The starting design is a nanobody of 121 residues whose three binding loops rest against a helical surface of actin-related protein 2/3 complex subunit 5 from Malvoideae. All structures and binding outcomes described here come from computation, not from measurement.

Target sequence, possibly a single domain of the protein: MAEAEKFMGSDNVEDILTKIENKSLKIESLIKQYKPIEAIKTALEGYPPQDERCKFANWIGVRKALMAIKDVEGILRSLNPQYYDILMKYVYRGLSTGDRTTCDQCLKIHEKLTEKAGFGCILRSLADTVNTI

Starting nanobody: QVQLVESGGGVVQPGRSLRLSCAASGFTFSVSLLGWYRQAPGKQRELVARILGESLYINYADSVKGRFTISRDNSKNTMYLQMNSLKPEDTAVYYCAATEELGEDAEMTHWGQGTQVTVSS

A model of the two together, with the target as the first chain:
């Protein structure tokens, strides 16, 4: 009884936000080291959080990695294709923000990601109502 | 009962510094978006700074960038505003604010009573 409650209590929103903040700090550190590929890989690791507050917090960190990309084609060559769908989801999140610089960057990524991954990536990313970001 | 109580205001000469504190209770401080706002006489209340997490998201008004630093200490449920190189145009009532609703357009739902900051020669 008490042991099950201990395990359940470790996954609250506060704990998830702490993990997201640590991930964001790692992303910032990699960007400062001029390692944007590693920053993007870090940003795309793990499942997106389900709590809406955590989704916003997670997006803040991911955006930092997206904005650091200078060679979109190089990033996509280095990135495992299993990450293309989640990357496309974040691209659409960025396009929905209304922030001009974020939108401009996300459009560049969208163009090259669509060329490399095909229209199926777009359809899967927009149709997924379970693993939303 | 939600409470936000500002302290640290006062009268100072231009170029000096002040540190504001905001003691919070009655809501989940650690997961909240927190902010400082100010209102000068005859003007609308304006954003000064906002913070989520310890360093996850920090946003400053252009007029205070490089001079003001927002921070928080979750163990004390306290937010701070370090105000350096103060100018007469920084004269205002400063309010701390918080919300548990997160997002780019989140509106603050909890407000303090304010503390007066006056910068004059």
């Amino acid at each position: 009884m008490a042991e099950a409650e201990k395990f359940m209590g470790s996954d609250n929103v506060e704990d998830i936000l702490t993990k997201i903040e640590n991930k964001s700090l790692k992303i910032e550190s990699l960007i400062k080291q001029y390692k944007p590929i590693e920053a993007i890989k870090t940003a795309l690791e793990g499942y997106p959080p389900q709590d809406e507050r955590c989704k916003f917090a997670n997006w803040i960190g991911v955006r930092k990695a997206l904005m650091a990309i200078k060679d979109v084609e190089g990033i996509l060559r280095s990135l495992n294709p299993q990450y293309y769908d989640i990357l496309m989801k974040y691209v659409y999140r960025g396009l929905s923000t209304g922030d001009r610089t974020t939108c401009d960057q996300c459009l560049k990524i969208h163009e090259k990601l669509t060329e490399k991954a095909g229209f199926g990536c777009i359809l899967r990313s927009l149709a997924d109502t379970v693993n939303t970001i | 009962q939600v409470q936000l109580v500002e302290s640290g205001g006062g009268v100072v000469q231009p170029g000096r510094s002040l540190r504001l504190s905001c003691a919070a209770s009655g809501f989940t401080f650690s997961v909240s978006l927190l902010g400082w706002y100010r209102q000068a006489p005859g003007k609308q209340r304006e954003l000064v700074a906002r913070i989520l997490g310890e360093s996850l998201y920090i946003n400053y008004a252009d007029s205070v960038k490089g001079r003001f630093t927002i921070s928080r200490d979750n163990s004390k449920n306290t937010m701070y505003l370090q105000m350096n190189s103060l100018k007469p145009e920084d004269t205002a009532v400063y309010y701390c604010a918080a919300t548990e609703e997160l997002g780019e357009d989140a509106e603050m739902t909890h407000w303090g009573q304010g503390t007066q900051v006056t910068v004059s020669s």

Residues are numbered sequentially along each chain, not by an antibody scheme, and belong to the binder unless marked as the target's. In CDR1, Ser30 and Val31 sit around target Glu14. CDR2 makes backbone hydrogen bonds to target Glu21 and lays Leu52, Leu56 and Tyr57 against target Phe56, Ala57 and Ile60. In CDR3, Leu102 and Glu104 also meet target Phe56. Each round modifies the incumbent, the best design so far.

Problem 1. Glu107 in CDR3 has no lasting contact with the target. What does E107P do?

Solution. Predicted binding is about the same, and the starting design stays. Proline makes no lasting contact either, which probably explains why losing the charge and restricting the backbone matter little.

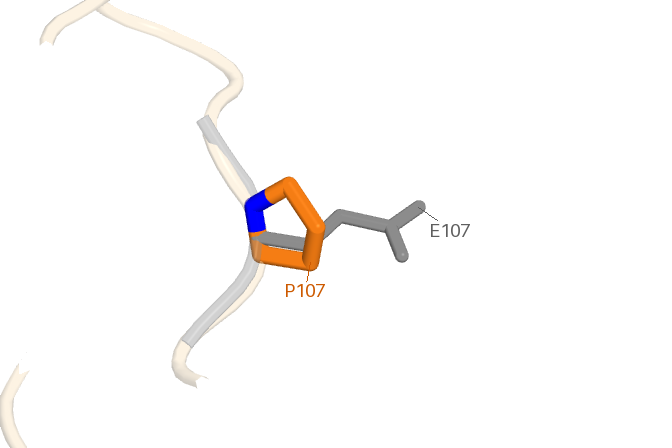
E107P, with the old side chain gray and the new one orange; target residues, blue in the close-ups, are too distant to appear here. Throughout, dashed lines are the polar contacts of just the one model drawn; some don't hold up in repeat predictions, and the text doesn't count them.

Problem 2. Ser55 in CDR2 has a backbone hydrogen bond with target Glu21. How does S55H fare?

Solution. There is no real change in predicted binding, so serine stays. Histidine keeps the bond, which apparently does not depend on serine's side chain, and reaches target Leu25 without evident benefit.

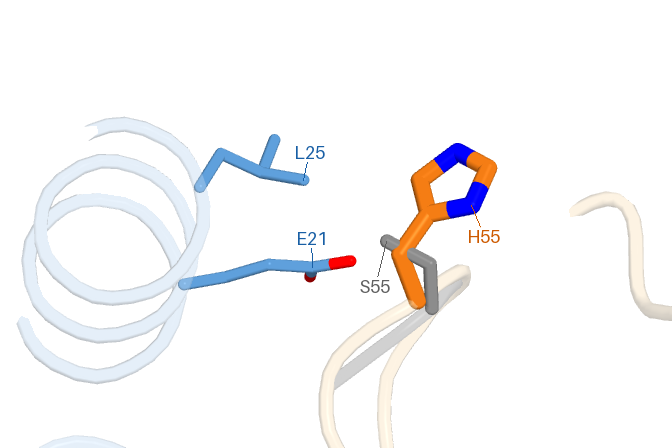
S55H beside target Glu21 and Leu25.

Problem 3. Leu56 in CDR2 rests against target Glu21 and Ala57, while Gly103 in CDR3 grazes target Phe56. What follows from L56W+G103F?

Solution. Predicted binding is far weaker, and the pair is dropped. The variant cannot be placed reliably on the target. Tryptophan may be too bulky for leucine's space, though the round does not separate the two substitutions.

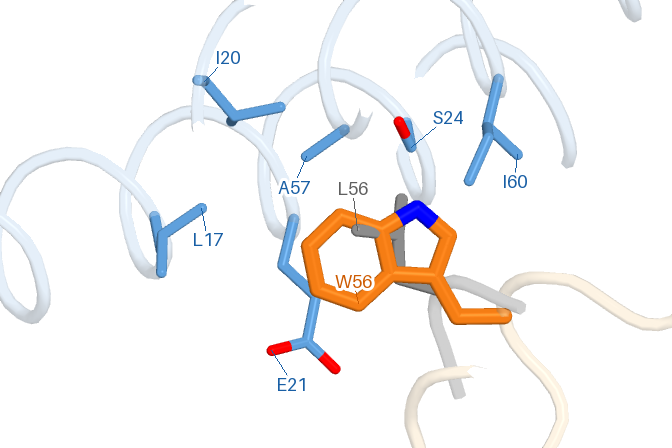
L56W among target Leu17, Ile20, Glu21, Ser24, Ala57 and Ile60.

Problem 4. Ser30 touches and hydrogen-bonds to target Glu14, and Leu102 lies against target Arg53 and Phe56. What is the effect of S30K+L102K?

Solution. The incumbent holds, as predicted binding is weaker. Lys30 still touches target Glu14 but bonds to target Thr18 instead, and Lys102 keeps leucine's neighbours. Leu52 gains contact with target Ala57, while Ser55 loses its bond to target Glu21. The lost bonds, or a positive charge beside target Arg53, could be responsible.

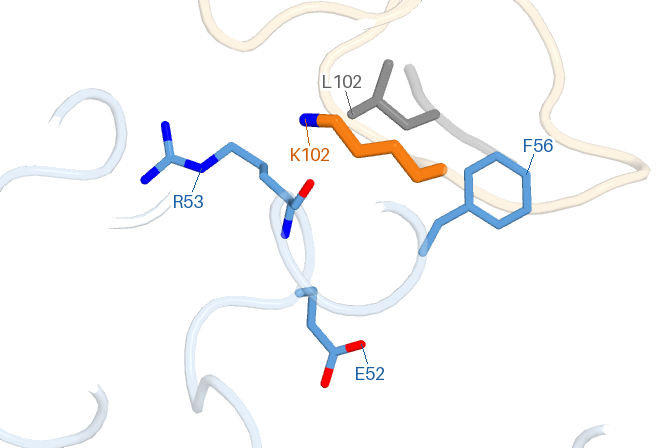
L102K with target Glu52, Arg53 and Phe56.

Problem 5. Val31 sits against target Val13, Glu14 and Leu17. In CDR2, Gly53 only brushes target Glu21, with which Glu54 has a backbone hydrogen bond. What happens with V31T+G53R+E54K?

Solution. Predicted binding is stronger, and this variant becomes the incumbent. The binder's new Arg53 lies along target Leu17 and Glu21, hydrogen-bonds to target Thr18 and forms a salt bridge with that glutamate. Thr31 keeps valine's contacts, Lys54 hardly reaches target Glu21, and Leu56 loses contact with it. Arginine, with a long stem for packing and a charged tip for an acidic helix, looks the likeliest contributor, but this round alone cannot assign credit.

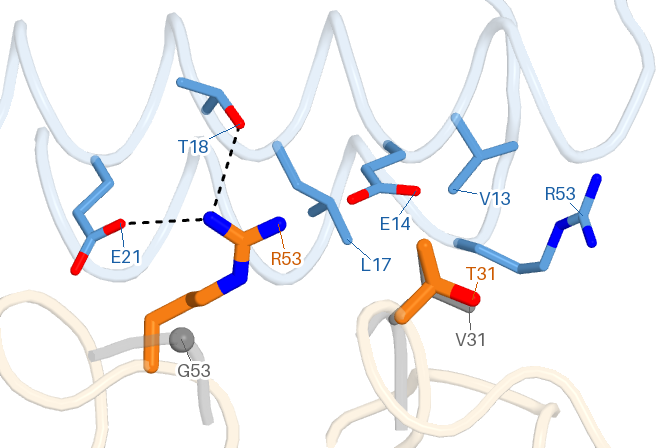
V31T and G53R with target Val13, Glu14, Leu17, Thr18, Glu21 and Arg53.

Problem 6. In this incumbent, Leu102 leans on target Arg53 and Gly103 skims target Phe56. What comes of L102W+G103F?

Solution. Predicted binding stays about level, and neither substitution is kept. Trp102 spreads over target Leu17, Arg53, Phe56 and Ala57, and Phe103 meets target Glu52 and Arg53. The contacts do not explain why so much added packing brings no gain. Tolerance of Phe103 here does cast more suspicion on Trp56 in round 3.

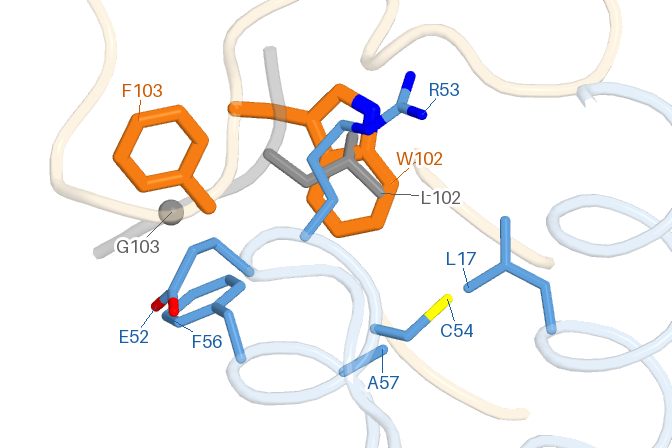
L102W+G103F near target Leu17, Glu52, Arg53, Phe56 and Ala57.

Problem 7. Lys54 grazes target Glu21, Leu56 nestles against target Ile20, Ala57 and Ile60, and Leu102 touches target Arg53. How does K54R+L56R+L102Y compare?

Solution. It is discarded, with far weaker predicted binding. No dependable arrangement of the complex emerges. One plausible cause is that Arg56 brings a charge into a nonpolar patch, although the other substitutions may contribute.

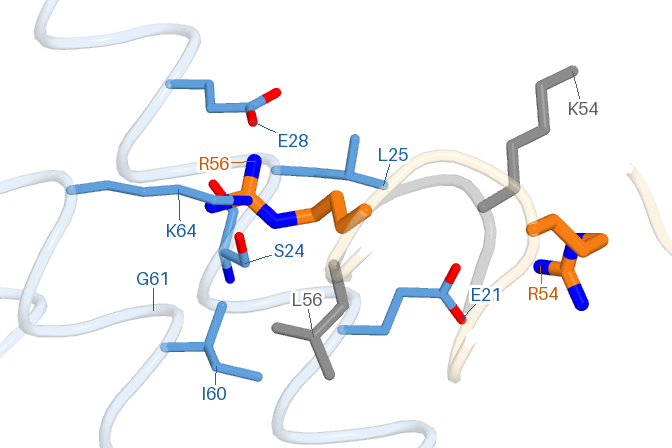
L56R and K54R, laid onto the earlier design's pose, near target Glu21, Ser24, Glu28, Ile60 and Lys64.

Problem 8. The binder's Arg53 engages target Leu17, Thr18 and Glu21. What does R53G, a return to the original residue, do?

Solution. Predicted binding weakens, so arginine stays. Glycine scarcely reaches target Glu21, and the salt bridge, hydrogen bond and packing disappear, though Leu56 regains contact with that glutamate. This single substitution isolates the arginine and shows that it contributes in the modelled complex.

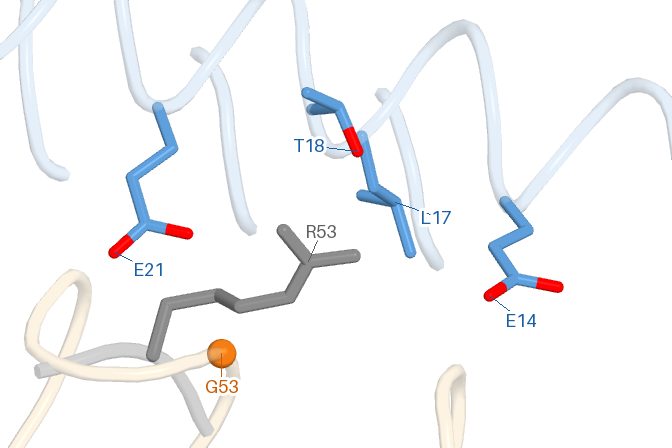
R53G facing target Glu14, Leu17, Thr18 and Glu21.

Problem 9. The binder's Arg53 pairs with target Glu21, Lys54 brushes the same residue, and Leu102 rests on the target's own Arg53. What results from R53L+K54N+L102R?

Solution. Predicted binding is much weaker, leaving the incumbent in place. The variant has no trustworthy pose. Leucine cannot form the salt bridge, and Arg102 may be repelled by target Arg53, so several costs could be adding up.

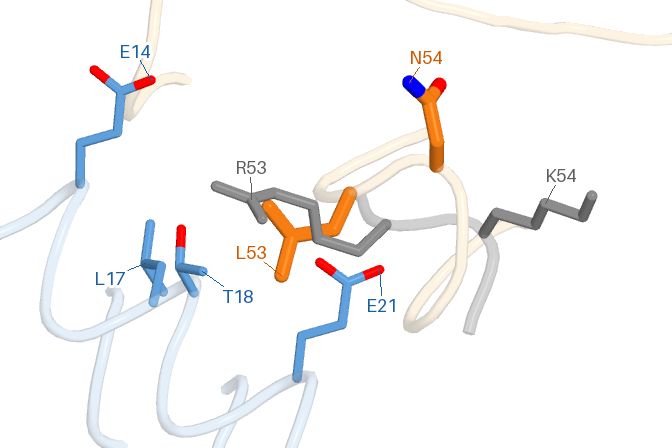
R53L and K54N with target Glu14, Leu17, Thr18 and Glu21.

Problem 10. Lys54 makes only glancing contact with target Glu21, while Tyr57 in CDR2 covers target Phe56 and Ile60. Where does K54V+Y57K lead?

Solution. It leads to far weaker predicted binding and is not kept. The nanobody sits differently, with Val54 against target Ala57 and Lys57 lacking a stable partner. Replacing an aromatic ring with a charge probably gives up a hydrophobic anchor, though the effect of valine is not separated.

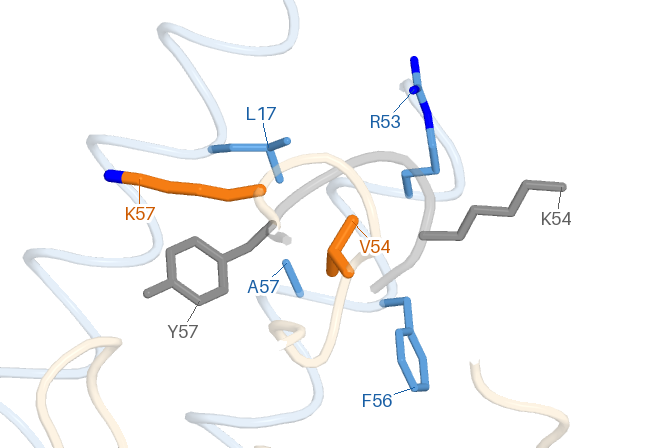
K54V+Y57K, with the old binder laid onto the new pose, near target Leu17, Arg53, Phe56 and Ala57.

Problem 11. The binder's Arg53 bonds to target Thr18 and Glu21, and Glu104 in CDR3 lies against target Phe56. What does R53H+E104Q change?

Solution. Predicted binding is weaker, and the incumbent remains. His53 touches target Leu17 and Thr18 but offers target Glu21 a hydrogen bond in place of the salt bridge. Gln104 keeps glutamate's contact. Ser55 and Leu56 add hydrogen bonds to target Glu21 and Leu52 meets target Ala57, yet these seemingly fail to make up for the lost charge pair.

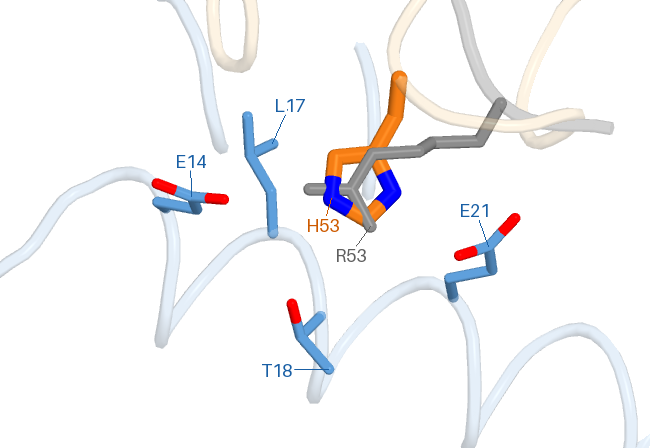
R53H opposite target Glu14, Leu17, Thr18 and Glu21.

Problem 12. Ser55 contacts target Glu21 and Leu25, while Leu56 and Tyr57 together cover target Ile20, Phe56, Ala57 and Ile60. How does S55K+L56D+Y57L turn out?

Solution. With predicted binding far weaker, all three are dropped. The variant's position on the target is uncertain. Burying aspartate among nonpolar side chains is likely to be costly, and removing the tyrosine ring may add to that cost.

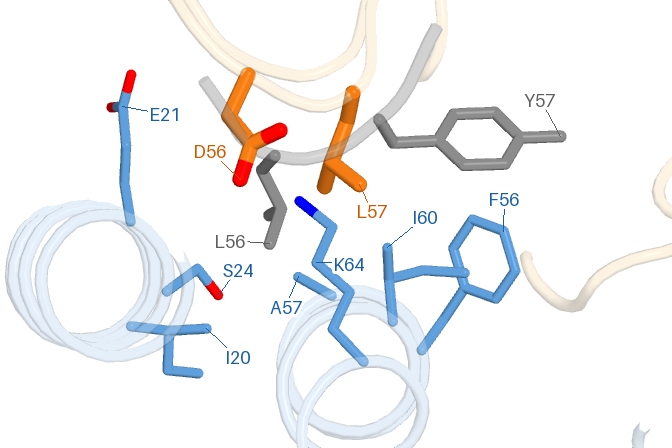
L56D and Y57L amid target Ile20, Glu21, Phe56, Ala57, Ile60 and Lys64.

Problem 13. Ser55 has its backbone hydrogen bond with target Glu21 and touches both that residue and target Leu25. What does S55Y do?

Solution. Predicted binding strengthens, and Tyr55 joins the incumbent. It retains serine's contacts and adds a backbone hydrogen bond with target Ser24, while Leu56 gains one with target Lys64. Since histidine also reached target Leu25 in round 2 without benefit, that contact alone seems insufficient. Tyrosine may instead help settle the loop where its backbone can bond.

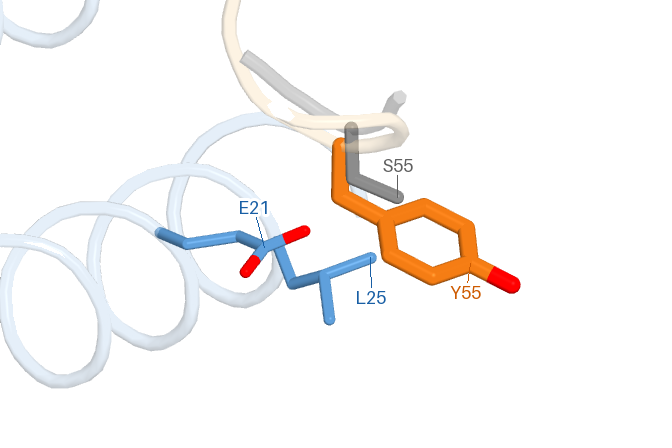
S55Y next to target Glu21 and Leu25.

Problem 14. Thr31 in CDR1 lies against target Val13, Glu14 and Leu17. What is the effect of T31I?

Solution. Predicted binding is essentially unchanged, so threonine stays. Isoleucine extends to target Ser10, Leu52 meets target Phe56, and Lys54 gains a backbone bond with target Glu21, but Tyr55 loses its bond with target Ser24. Valine, threonine and isoleucine all cover the same core residues, suggesting that any of these beta-branched side chains fits.

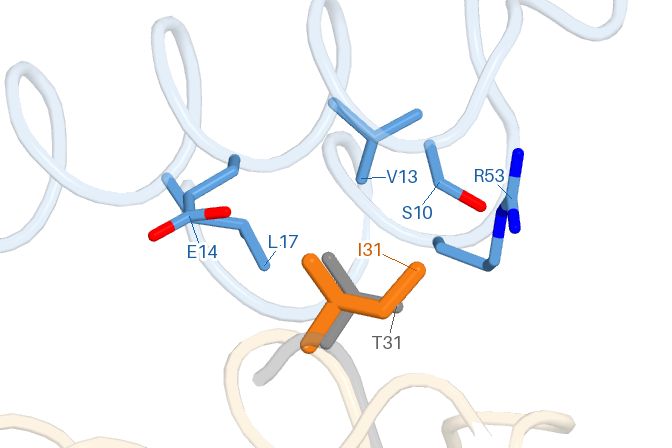
T31I with target Ser10, Val13, Glu14, Leu17 and Arg53.

Problem 15. Leu33 in CDR1 has no persistent target contact, and Gly103 just brushes target Phe56. What follows from L33I+G103S?

Solution. The pair gives stronger predicted binding and is carried forward. Both new residues merely graze target Phe56, and Lys54 gains a backbone hydrogen bond with target Glu21. Their own contacts do not explain the gain, which may come indirectly from loop shape.

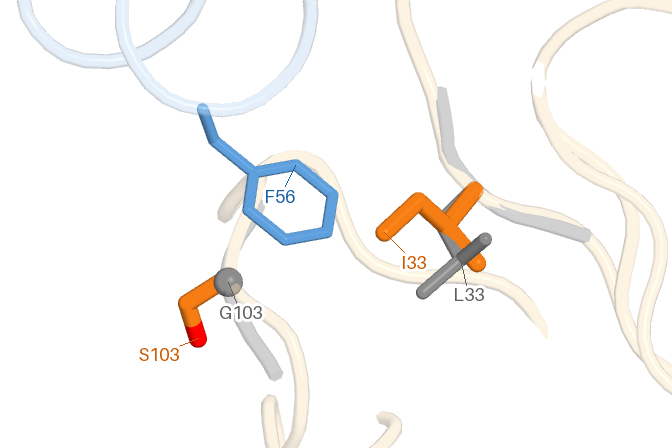
L33I+G103S around target Phe56.

Problem 16. The binder's Arg53 now bonds to the backbone of target Glu14 as well as to target Thr18 and Glu21. Lys54 has its backbone bond with target Glu21, and Leu102 touches target Arg53 and Phe56. How does R53K+K54H+L102Y fare?

Solution. Predicted binding is far weaker, and the incumbent stands. Lys53 keeps the packing and the bond to target Thr18, but not the salt bridge or the bond to target Glu14. His54 preserves its backbone bond, and Tyr102 adds target Leu17. CDR2 also loses its bonds with target Ser24 and Lys64. Positive charge alone may not replace arginine's broad, branched tip, although the other substitutions could share the blame.

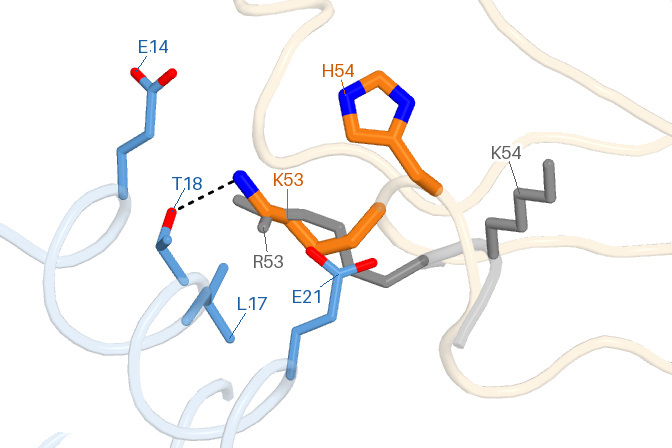
R53K and K54H by target Glu14, Leu17, Thr18 and Glu21.

Problem 17. The binder's Arg53 spans target Glu14 to Glu21, and Tyr55 has backbone bonds with target Glu21, Ser24 and Lys64. What happens with R53Q+Y55P?

Solution. Much weaker predicted binding rules the pair out. The nanobody shifts, leaving Gln53 hardly touching target Glu21 and Pro55 against target Ser24, Ala57 and Ile60. Leu52 and Lys54 find new contacts, but Ser30 leaves target Glu14 and Thr31 leaves target Val13. Glutamine lacks a charge and proline lacks a backbone hydrogen-bond donor, and either could unseat CDR2.

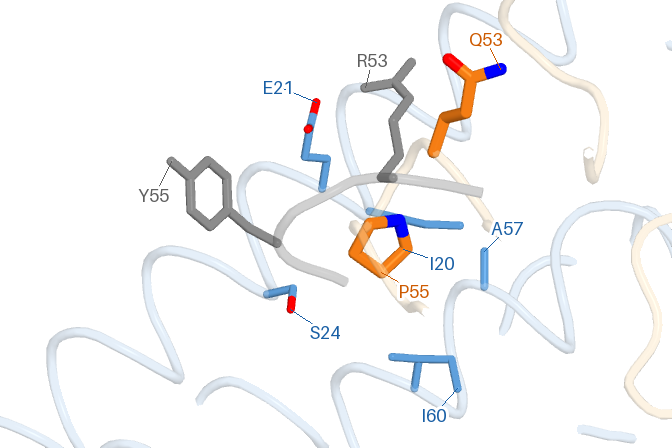
R53Q+Y55P, with the old binder laid onto the new pose, near target Ile20, Glu21, Ser24, Ala57 and Ile60.

Problem 18. Thr28 in CDR1 skims target Ser10. Leu56 fits against target Ile20, Glu21, Ala57 and Ile60 and has a backbone bond with target Lys64. What does T28S+L56F do?

Solution. Predicted binding is weaker, so neither is kept. Ser28 has no stable contact, and the binder's Phe56 adds target Ser24 but loses the bond with target Lys64. Salt bridges appear from the binder's Arg53 to target Glu14 and from Glu104 to target Arg93. However, the backbone bonds involving binder residues 53 and 54 vanish, as does Ser30's packing against target Glu14. The larger ring may be nudging CDR2 out of position.

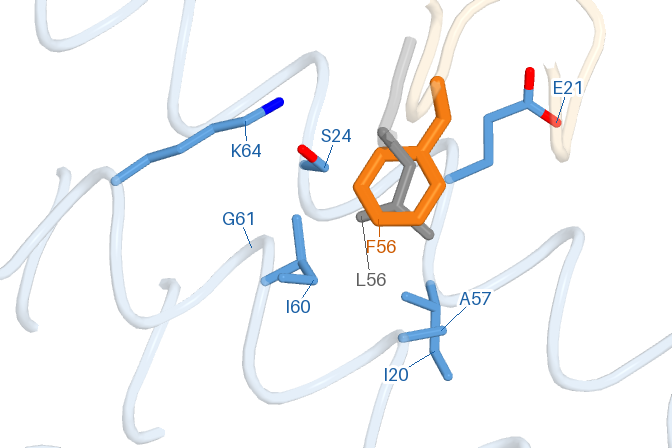
L56F among target Ile20, Glu21, Ser24, Ala57, Ile60 and Lys64.

The best design overall is the incumbent from round 15, carrying V31T+L33I+G53R+E54K+S55Y+G103S. Its predicted binding is far stronger than that of the starting design, and its interface is modelled with confidence.

Final nanobody: QVQLVESGGGVVQPGRSLRLSCAASGFTFSTSILGWYRQAPGKQRELVARILRKYLYINYADSVKGRFTISRDNSKNTMYLQMNSLKPEDTAVYYCAATEELSEDAEMTHWGQGTQVTVSS

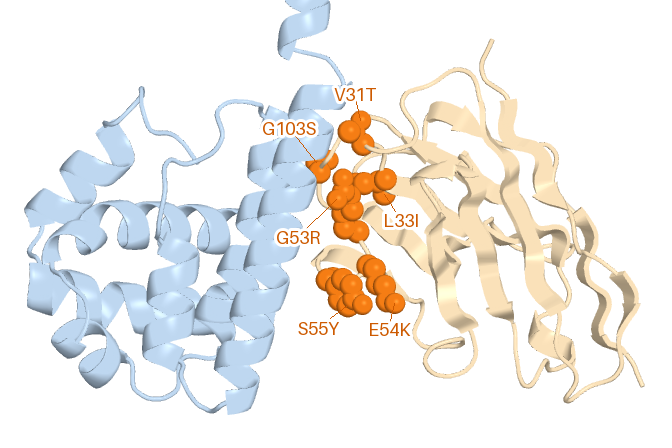
The whole final complex, with the target pale blue, the binder pale orange and side chains that differ from the start shown as orange spheres.

For this target, the predictions favor an interface carried by CDR2. Binder position 53 suits arginine, which packs along target Leu17, bonds to target Glu14 and Thr18, and pairs with target Glu21. Every variant that replaces it has weaker predicted binding, although only glycine is tested alone. Position 55 favors tyrosine, with the loop backbone free to bond to target Glu21, Ser24 and Lys64. Leucine at 56 and tyrosine at 57 suit the nonpolar patch around target Ile20, Ala57 and Ile60.

In the supporting loops, the predictions favor keeping Ser30 by target Glu14, a beta-branched residue at 31, and a hydrophobic residue such as leucine at 102 against target Arg53 and Phe56. Ile33 and Ser103 help when introduced together, for reasons that remain unclear.

The changes to avoid, all inferred from combined substitutions, are charged or bulkier residues at 56, loss of the ring at 57, proline at 55 and positive charge at 102. Tyrosine at 102 also appears only in variants with far weaker predicted binding. Extra packing alone brings little, and the predictions favor changes that preserve or extend the salt bridge and backbone hydrogen bonds of CDR2.